The target is copper-exporting P-type ATPase A from Bacteroidales, possibly just one domain of it: MKTRKLFLFAISLLLFGLTANAQEKKNGKQKKDVVTFTVNMTCDNCKKRIEKNVSWEKGVKDLRVDLEKKAVTITYNPQKTTKEKLKTTIEKLEYTCEIAE

The starting binder is a nanobody (VHH): EVQLVESGGGLVQPGRSLTLSCAASGFTVSDYAMGWYRQAPGKQRELVAAIRLLAQYYADSVKGRFTISRDNAKNSIYLQMNSLRPEDTALYYCARYRPGSPTSPPDVWGQGTQVTVSS

The predicted pose of the binder on its target:
């Protein structure tokens, strides 16, 4: 389950280089991984703080924040950052942050 | 081969609006923090606005009047300038930052587009 979303995302975006934005199989390809965190954000300002702080992180390629589901989904380059560094970035804002199942 | 080309500058009356465009080539704008700077005669170049993913920054002097945006399909960024004032008169530059550090000086600059606000 938890790796299926990453696998489908990677295949869908990078299959045979048919999309200009999301090639996965190509010579000299960029790597992308996806992580989703459950974050105890409770308000729109909380969402905005997370958006601002994660958007400037090295290696982040895409970011989606869903306040109602308390979910932060990050697409990132695993050669430039890690799930653990991204988790730490959110926790420094004084939120709890756990990898979602 | 990396290039930034600004357009959309001109002479406008105070209180009017103008949209600047910056077309990028040789790289994908969504992979970088991008910014607009301006330089008025006799002054240093200053950051006006910047954009990265879901975050925007604005200098205090332009907050509420200017809006930075990005169009990934056109590989471009824009600066919508509303309620223009004579003090907004400057040469406006598009710039690209290195990944992960918007506090470092940009590494790519356009040639600039002139905005003149005068009655």
């Amino acid at each position: 389950m938890k790796t299926r979303k990453l696998f489908l995302f990677a295949i869908s975006l990078l299959l045979f280089g048919l999309t200009a934005n999301a090639q996965e199989k190509k010579n000299g390809k960029q790597k992308k991984d996806v992580v989703t965190f459950t974050v105890n954000m409770t308000c729109d300002n909380c969402k905005k703080r997370i958006e601002k702080n994660v958007s400037w992180e090295k290696g982040v390629k895409d970011l989606r924040v869903d306040l109602e589901k308390k979910a932060v989904t990050i697409t990132y380059n695993p050669q430039k950052t890690t799930k653990e560094k991204l988790k730490t970035t959110i926790e420094k804002l004084e939120y709890t942050c756990e990898i979602a199942e | 081969e990396v290039q930034l080309v600004e357009s959309g500058g001109g002479l406008v009356q105070p209180g009017r609006s103008l949209t600047l465009s910056c077309a990028a080539s040789g790289f994908t704008v969504s992979d970088y923090a991008m910014g607009w700077y301006r330089q008025a005669p006799g002054k240093q170049r200053e950051l006006v606005a910047a954009i990265r993913l879901l975050a925007q920054y604005y200098a205090d002097s332009v907050k509420g009047r200017f809006t930075i945006s990005r169009d990934n399909a056109k590989n471009s960024i824009y600066l919508q300038m509303n309620s223009l004032r004579p003090e907004d008169t400057a040469l406006y530059y598009c710039a690209r930052y290195r990944p992960g550090s918007p506090t470092s000086p940009p590494d790519v600059w356009g040639q600039g587009t002139q905005v003149t606000v005068s009655s």

Residues are numbered sequentially along each chain, not by an antibody scheme. The site on the target comprises Glu51, Lys52 and Ser55 in a helix, a loop running from Trp56 to Val60, Lys61 to Leu63 in a strand, and Lys80 in another loop. Every structure and effect described here comes from computational prediction, not from measurement.

The starting nanobody engages mostly through CDR2, whose residues Arg52 to Ala55 meet the target's helix, loop and strand. Ala33 in CDR1 and Pro102 in CDR3 rest against target Trp56. Each variant is made from the best design so far, called the template, and compared with it.

The first mutation, p.Leu54Pro, replaces a CDR2 leucine that lies against target Glu51 and Leu63 and hydrogen-bonds through its backbone to target Ser55. When it is introduced, the predicted complex is far weaker. No reliable binding pose emerges. Proline both restricts the backbone and removes leucine's reach, and either could be responsible.

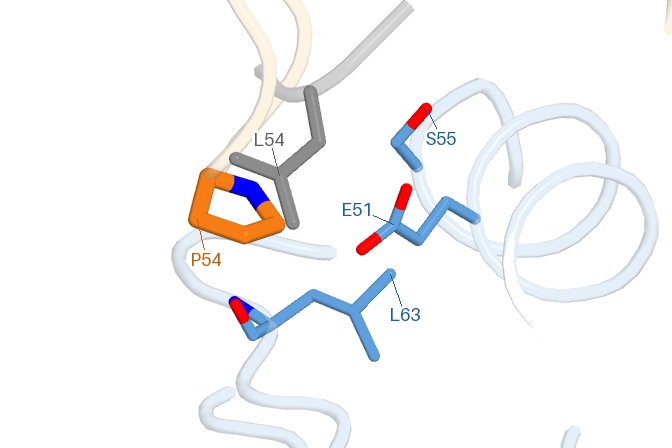
The p.Leu54Pro site, with the old side chain in gray, the new one in orange, and target Glu51, Ser55 and Leu63 in blue. Throughout, dashed lines are the polar contacts of just the one model drawn; the text goes by what most predictions agree on, which may be fewer bonds.

In CDR1, p.Ala33Gly removes a methyl group that touches target Trp56. This variant is predicted to bind more avidly than the template, and it is carried forward. Gly33 only grazes Trp56, but binder Tyr97 now meets the ring, while binder Ala55 leaves it. Binder Arg52 gains contact with target Ser55 and a hydrogen bond to its backbone. Removing the methyl may give the bulky tryptophan room to settle among the binder's loops.

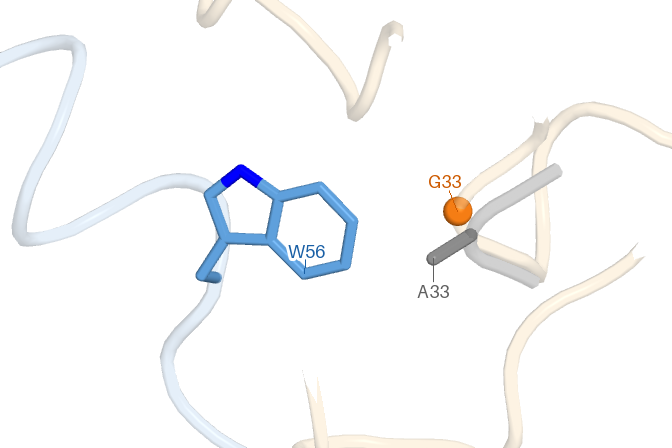
The p.Ala33Gly site beside target Trp56.

With p.Leu54Ser, a small polar residue replaces the leucine that contacts target Glu51, Ser55 and Leu63. When it is applied, contact with the target is expected to weaken sharply. The nanobody cannot be placed with confidence, plausibly because serine offers too little nonpolar surface to stand in for leucine.

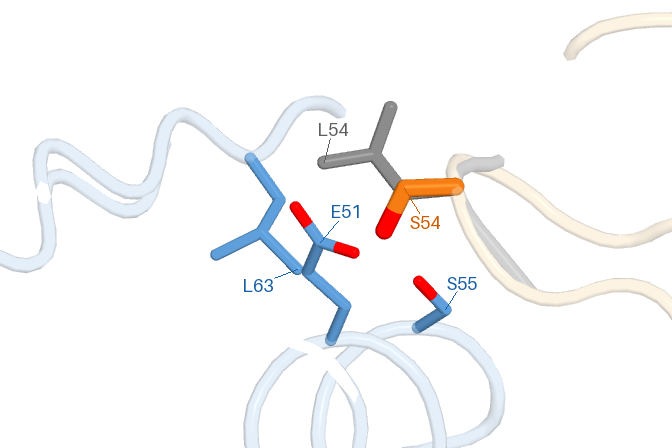
The p.Leu54Ser variant laid onto the template's pose, with target Glu51, Ser55 and Leu63.

Next door in CDR2, p.Leu53Lys alters a leucine that rests on target Ser55, Val60, Lys61 and Asp62. Grafting it onto the template is predicted to loosen the nanobody's grip greatly. There is no dependable pose to inspect, but burying a charge against Val60 and close to Lys61 would probably be costly.

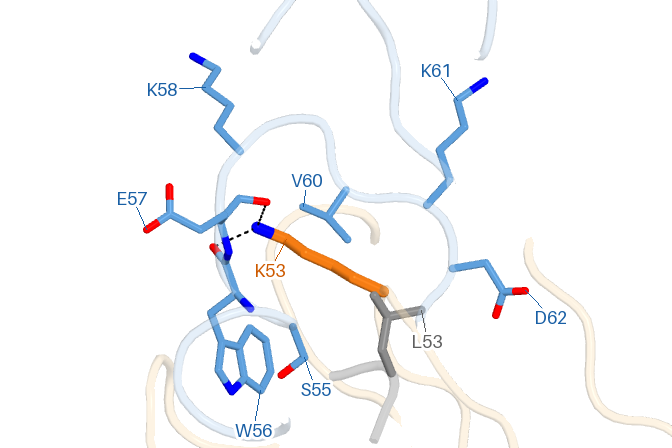
The p.Leu53Lys site with nearby target residues, including Ser55, Val60, Lys61 and Asp62.

The mutation p.Leu53Gln puts a neutral amide in place of the same leucine, between target Ser55 and the Val60 to Asp62 stretch. Here the call is that predicted binding is far down. Again the pose is uncertain. Since glutamine is uncharged, the loss of hydrophobic packing looks a more general explanation than charge.

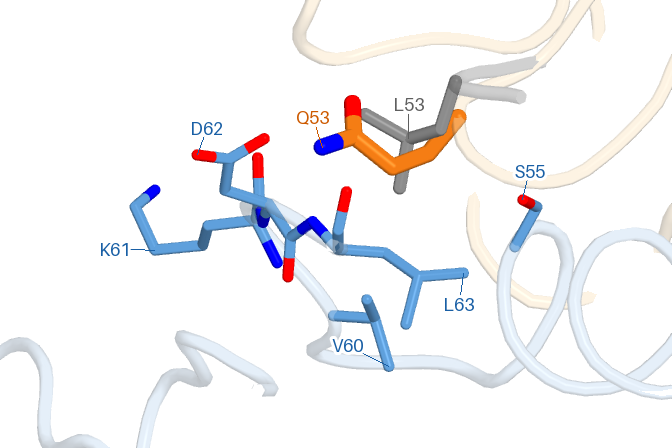
The p.Leu53Gln variant laid onto the template's pose, with target Ser55 and Val60 to Leu63.

Further along CDR2, p.Gln56Thr shortens a binder side chain that has no consistent contact with the target. When it is introduced, the modelled complex is about as tight as before, and the template keeps its glutamine. Threonine finds no lasting partner either, which probably explains the indifference.

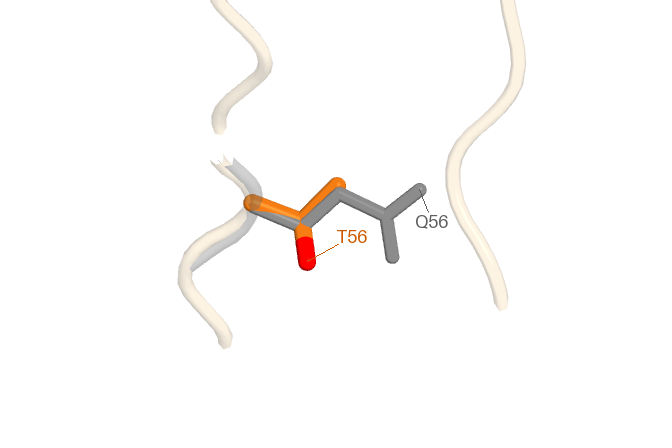
The p.Gln56Thr site, with the old binder laid onto the new pose and no target residue near enough to draw.

Back in CDR1, p.Gly33Arg places a long, charged side chain where glycine just brushes target Trp56. This variant is expected to bind far less avidly than the template. It yields no trustworthy pose, consistent with the idea that the tryptophan needs the space an arginine would fill.

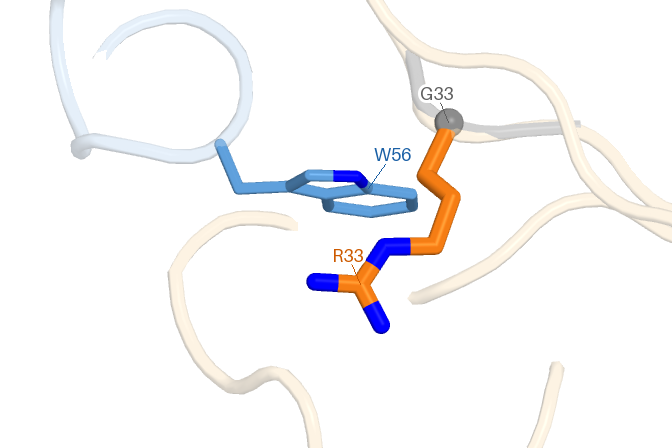
The p.Gly33Arg variant laid onto the template's pose, with target Trp56.

The mutation p.Arg52Ile replaces the CDR2 arginine that lies against target Ser55 and Trp56 and hydrogen-bonds to the target backbone at Ser55 and Val60. When it is applied, the modelled contact with the target weakens greatly. No clear arrangement of the complex emerges. Arginine can rest along an aromatic ring while donating hydrogen bonds from its tip, a double role that isoleucine presumably cannot fill.

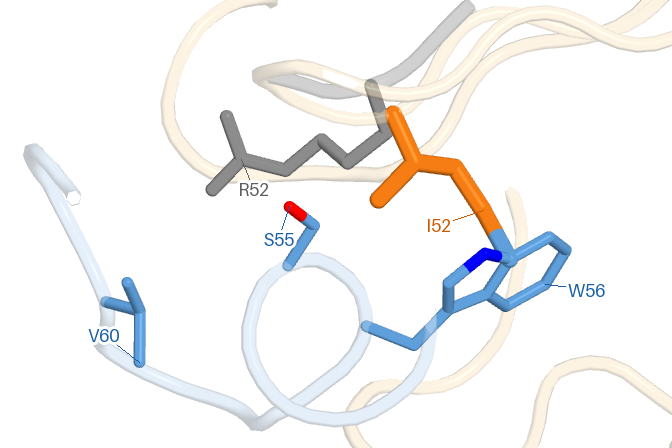
The p.Arg52Ile site with target Ser55, Trp56 and Val60.

With p.Leu53Asp, a short acid replaces the leucine covering target Ser55, Val60, Lys61 and Asp62. Grafting it onto the template is expected to loosen its hold severely. The binder has no convincing placement. Aspartate probably covers this patch poorly, and repulsion from target Asp62 may add to the cost.

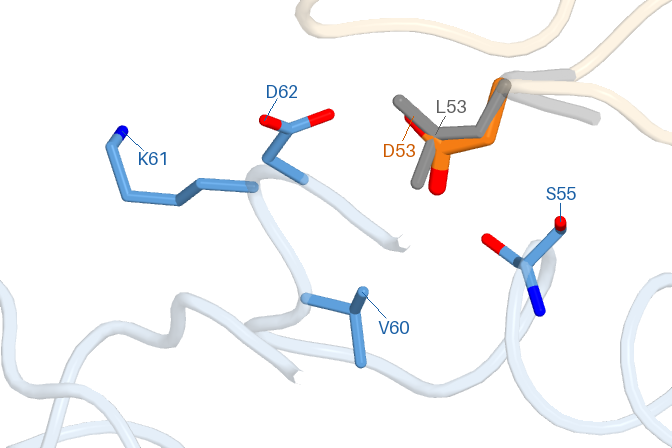
The p.Leu53Asp variant laid onto the template's pose, with target Ser55, Val60, Lys61 and Asp62.

The mutation p.Arg52Leu returns to the arginine that flanks target Trp56 and bonds to the backbone of target Ser55 and Val60. The prediction here is that binding is steeply down. The pose is again unresolved. Neither leucine nor isoleucine substitutes, suggesting that nonpolar bulk is insufficient without arginine's reach and hydrogen bonds.

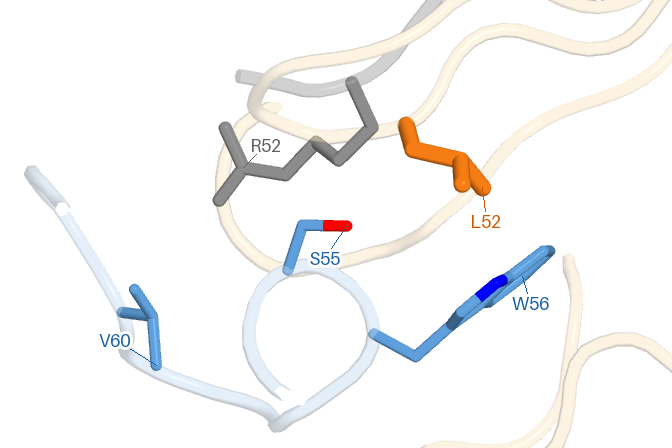
The p.Arg52Leu site with target Ser55, Trp56 and Val60.

In CDR3, p.Pro99Glu changes a proline that makes no sustained contact with the target. When it is introduced, the predicted complex is tighter, and this variant becomes the template, retaining Gly33. Glu99 lies against target Lys58 and Lys80 and forms a salt bridge with Lys80. An acid suits this pair of positive charges and likely accounts for the gain, although freeing the backbone from proline may also contribute.

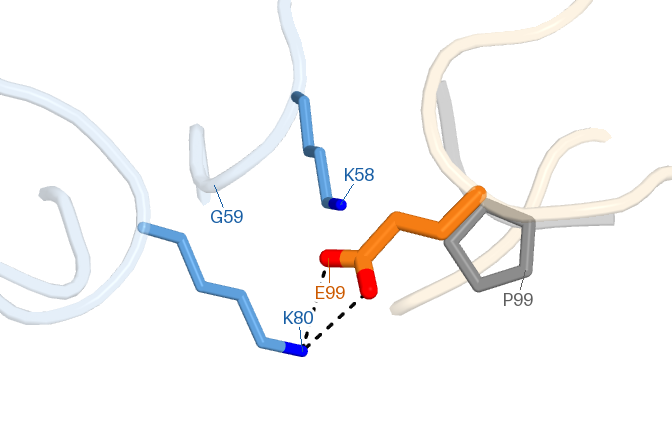
The p.Pro99Glu site with target Lys58, Gly59 and Lys80.

With p.Leu54Phe, an aromatic ring replaces the leucine that touches target Glu51 and Leu63 and bonds through its backbone to target Ser55. The variant is predicted to bind much less avidly than the template. Phenylalanine keeps all those contacts, so they do not explain the result. Its larger, flatter shape may simply fit less well.

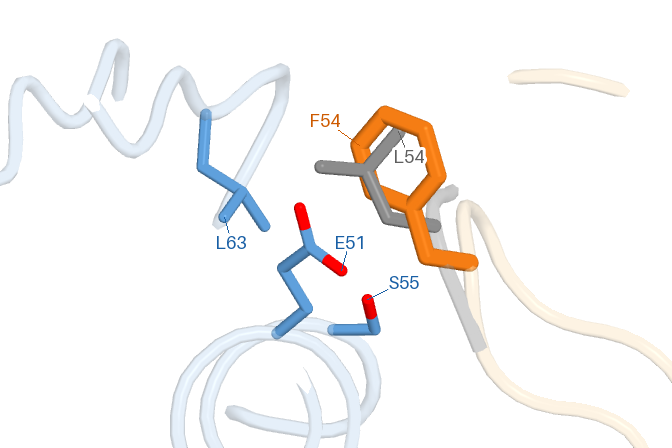
The p.Leu54Phe site with target Glu51, Ser55 and Leu63.

The mutation p.Leu54Ala trims that same leucine, which spans target Glu51 and Leu63, to a methyl group. When it is applied, contact with the target is expected to weaken substantially. Ala54 retains target Glu51 and the hydrogen bond to Ser55 but no longer reaches Leu63. Binder Ala55 also loses target Lys52, while binder Leu53 picks up target Asp62, a contact the current template lacks. The backbone bond evidently is not enough, and the position seems to need leucine's size and shape.

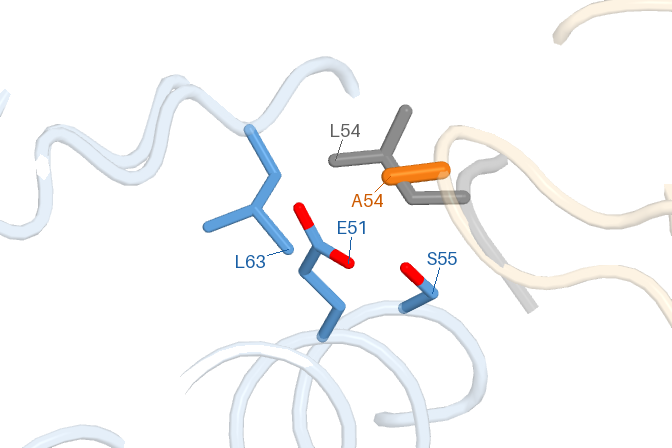
The p.Leu54Ala site with target Glu51, Ser55 and Leu63.

In p.Leu53Ser, a small hydroxyl-bearing residue replaces the leucine that, in this template, sits on target Ser55, Val60 and Lys61. Grafting it on is predicted to loosen the grip drastically. No credible pose results. As with lysine, glutamine and aspartate, the likely cause is the loss of a hydrophobic side chain over target Val60.

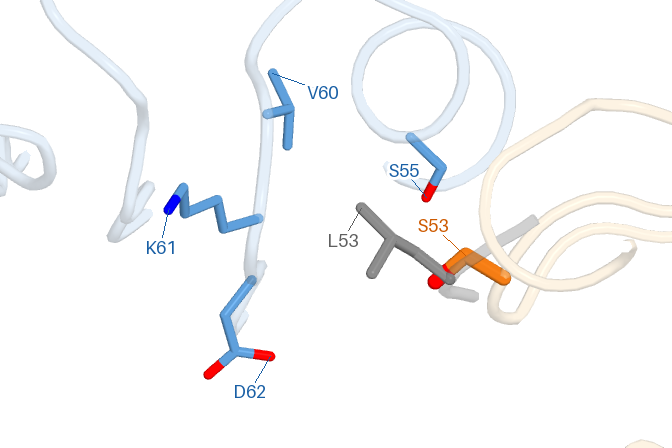
The p.Leu53Ser site with target Ser55, Val60, Lys61 and Asp62.

The mutation p.Glu99Trp puts a large aromatic in place of the CDR3 glutamate that touches target Lys58 and pairs with target Lys80. The call for this one is that computed binding is down. Trp99 touches both lysines but cannot form the salt bridge. Elsewhere, binder Ala50 gains contact with target Trp56, binder Arg52 loses its packing and hydrogen bond with target Ser55, and a template salt bridge between binder Asp31 and target Lys61 disappears. The missing charge probably matters, and the bulk may also shift the interface.

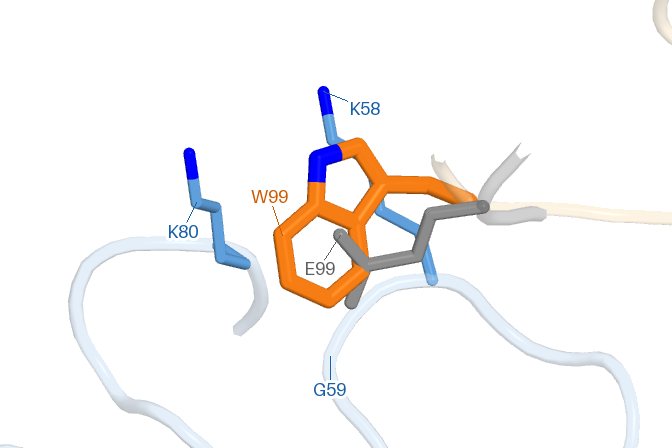
The p.Glu99Trp site with target Lys58, Gly59 and Lys80.

With p.Glu99Leu, the glutamate beside target Lys58 and Lys80 gives way to a nonpolar residue of similar size. When it is introduced, the modelled complex is weaker. Leucine still touches both lysines, and the salt bridge is the only contact lost, which points more directly to the value of the negative charge.

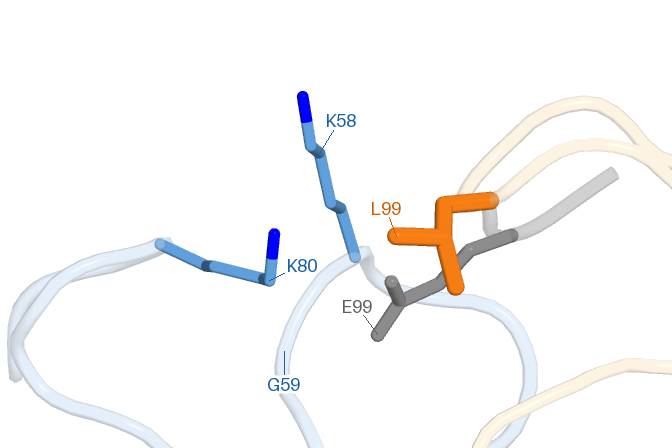
The p.Glu99Leu site with target Lys58, Gly59 and Lys80.

Also in CDR3, p.Tyr97Ile exchanges a tyrosine that leans on target Trp56 for a smaller, branched side chain. This variant is predicted to bind more avidly than the template, and the mutation is kept. Ile97 still meets Trp56, binder Ala50 joins it, and binder Gly100 forms a backbone-to-backbone hydrogen bond with the same tryptophan. Binder Leu53 also regains target Asp62. In exchange, binder Asp31 loses its salt bridge to target Lys61, and binder Glu99 stops packing against target Lys80, though their salt bridge remains. The more compact isoleucine may let CDR3 close more snugly around the tryptophan.

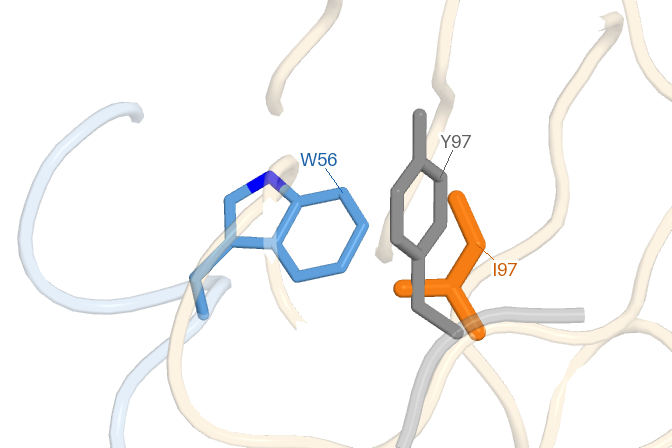
The p.Tyr97Ile site beside target Trp56.

The best design overall is p.Ala33Gly/p.Tyr97Ile/p.Pro99Glu: EVQLVESGGGLVQPGRSLTLSCAASGFTVSDYGMGWYRQAPGKQRELVAAIRLLAQYYADSVKGRFTISRDNAKNSIYLQMNSLRPEDTALYYCARIREGSPTSPPDVWGQGTQVTVSS

It is predicted to bind far better than the starting nanobody, with moderate confidence in the modelled interface.

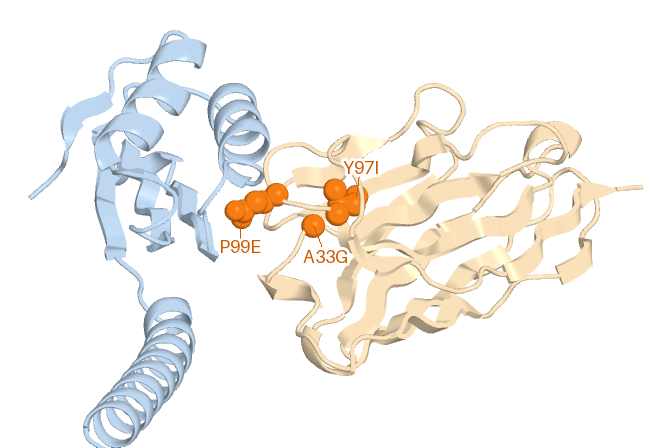
The whole final complex, with the target in pale blue, the binder in pale orange, and the side chains that differ from the start as orange spheres.

For this target, the predictions favor a binder that surrounds Trp56 without crowding it. Binder Ala50, Arg52, Ile97 and Pro102 supply the packing, and Gly100 holds the tryptophan's backbone. Glycine is preferred to alanine at binder position 33, where arginine is strongly disfavored, and isoleucine is preferred to tyrosine at 97. At 99, the favored residue is glutamate, which lies against target Lys58, hydrogen-bonds to the backbone of target Gly59 and pairs with target Lys80. Leucine and tryptophan reach the same lysines but are predicted to bind less well.

Above all, the predictions favor keeping the binder's CDR2 core. Position 52 calls for arginine, which reaches the backbone of target Val60, rather than an aliphatic residue. Position 53 calls for hydrophobic leucine, avoiding polar or charged side chains. Position 54 calls for leucine against target Glu51 and Leu63, avoiding small residues, proline and the bulkier phenylalanine.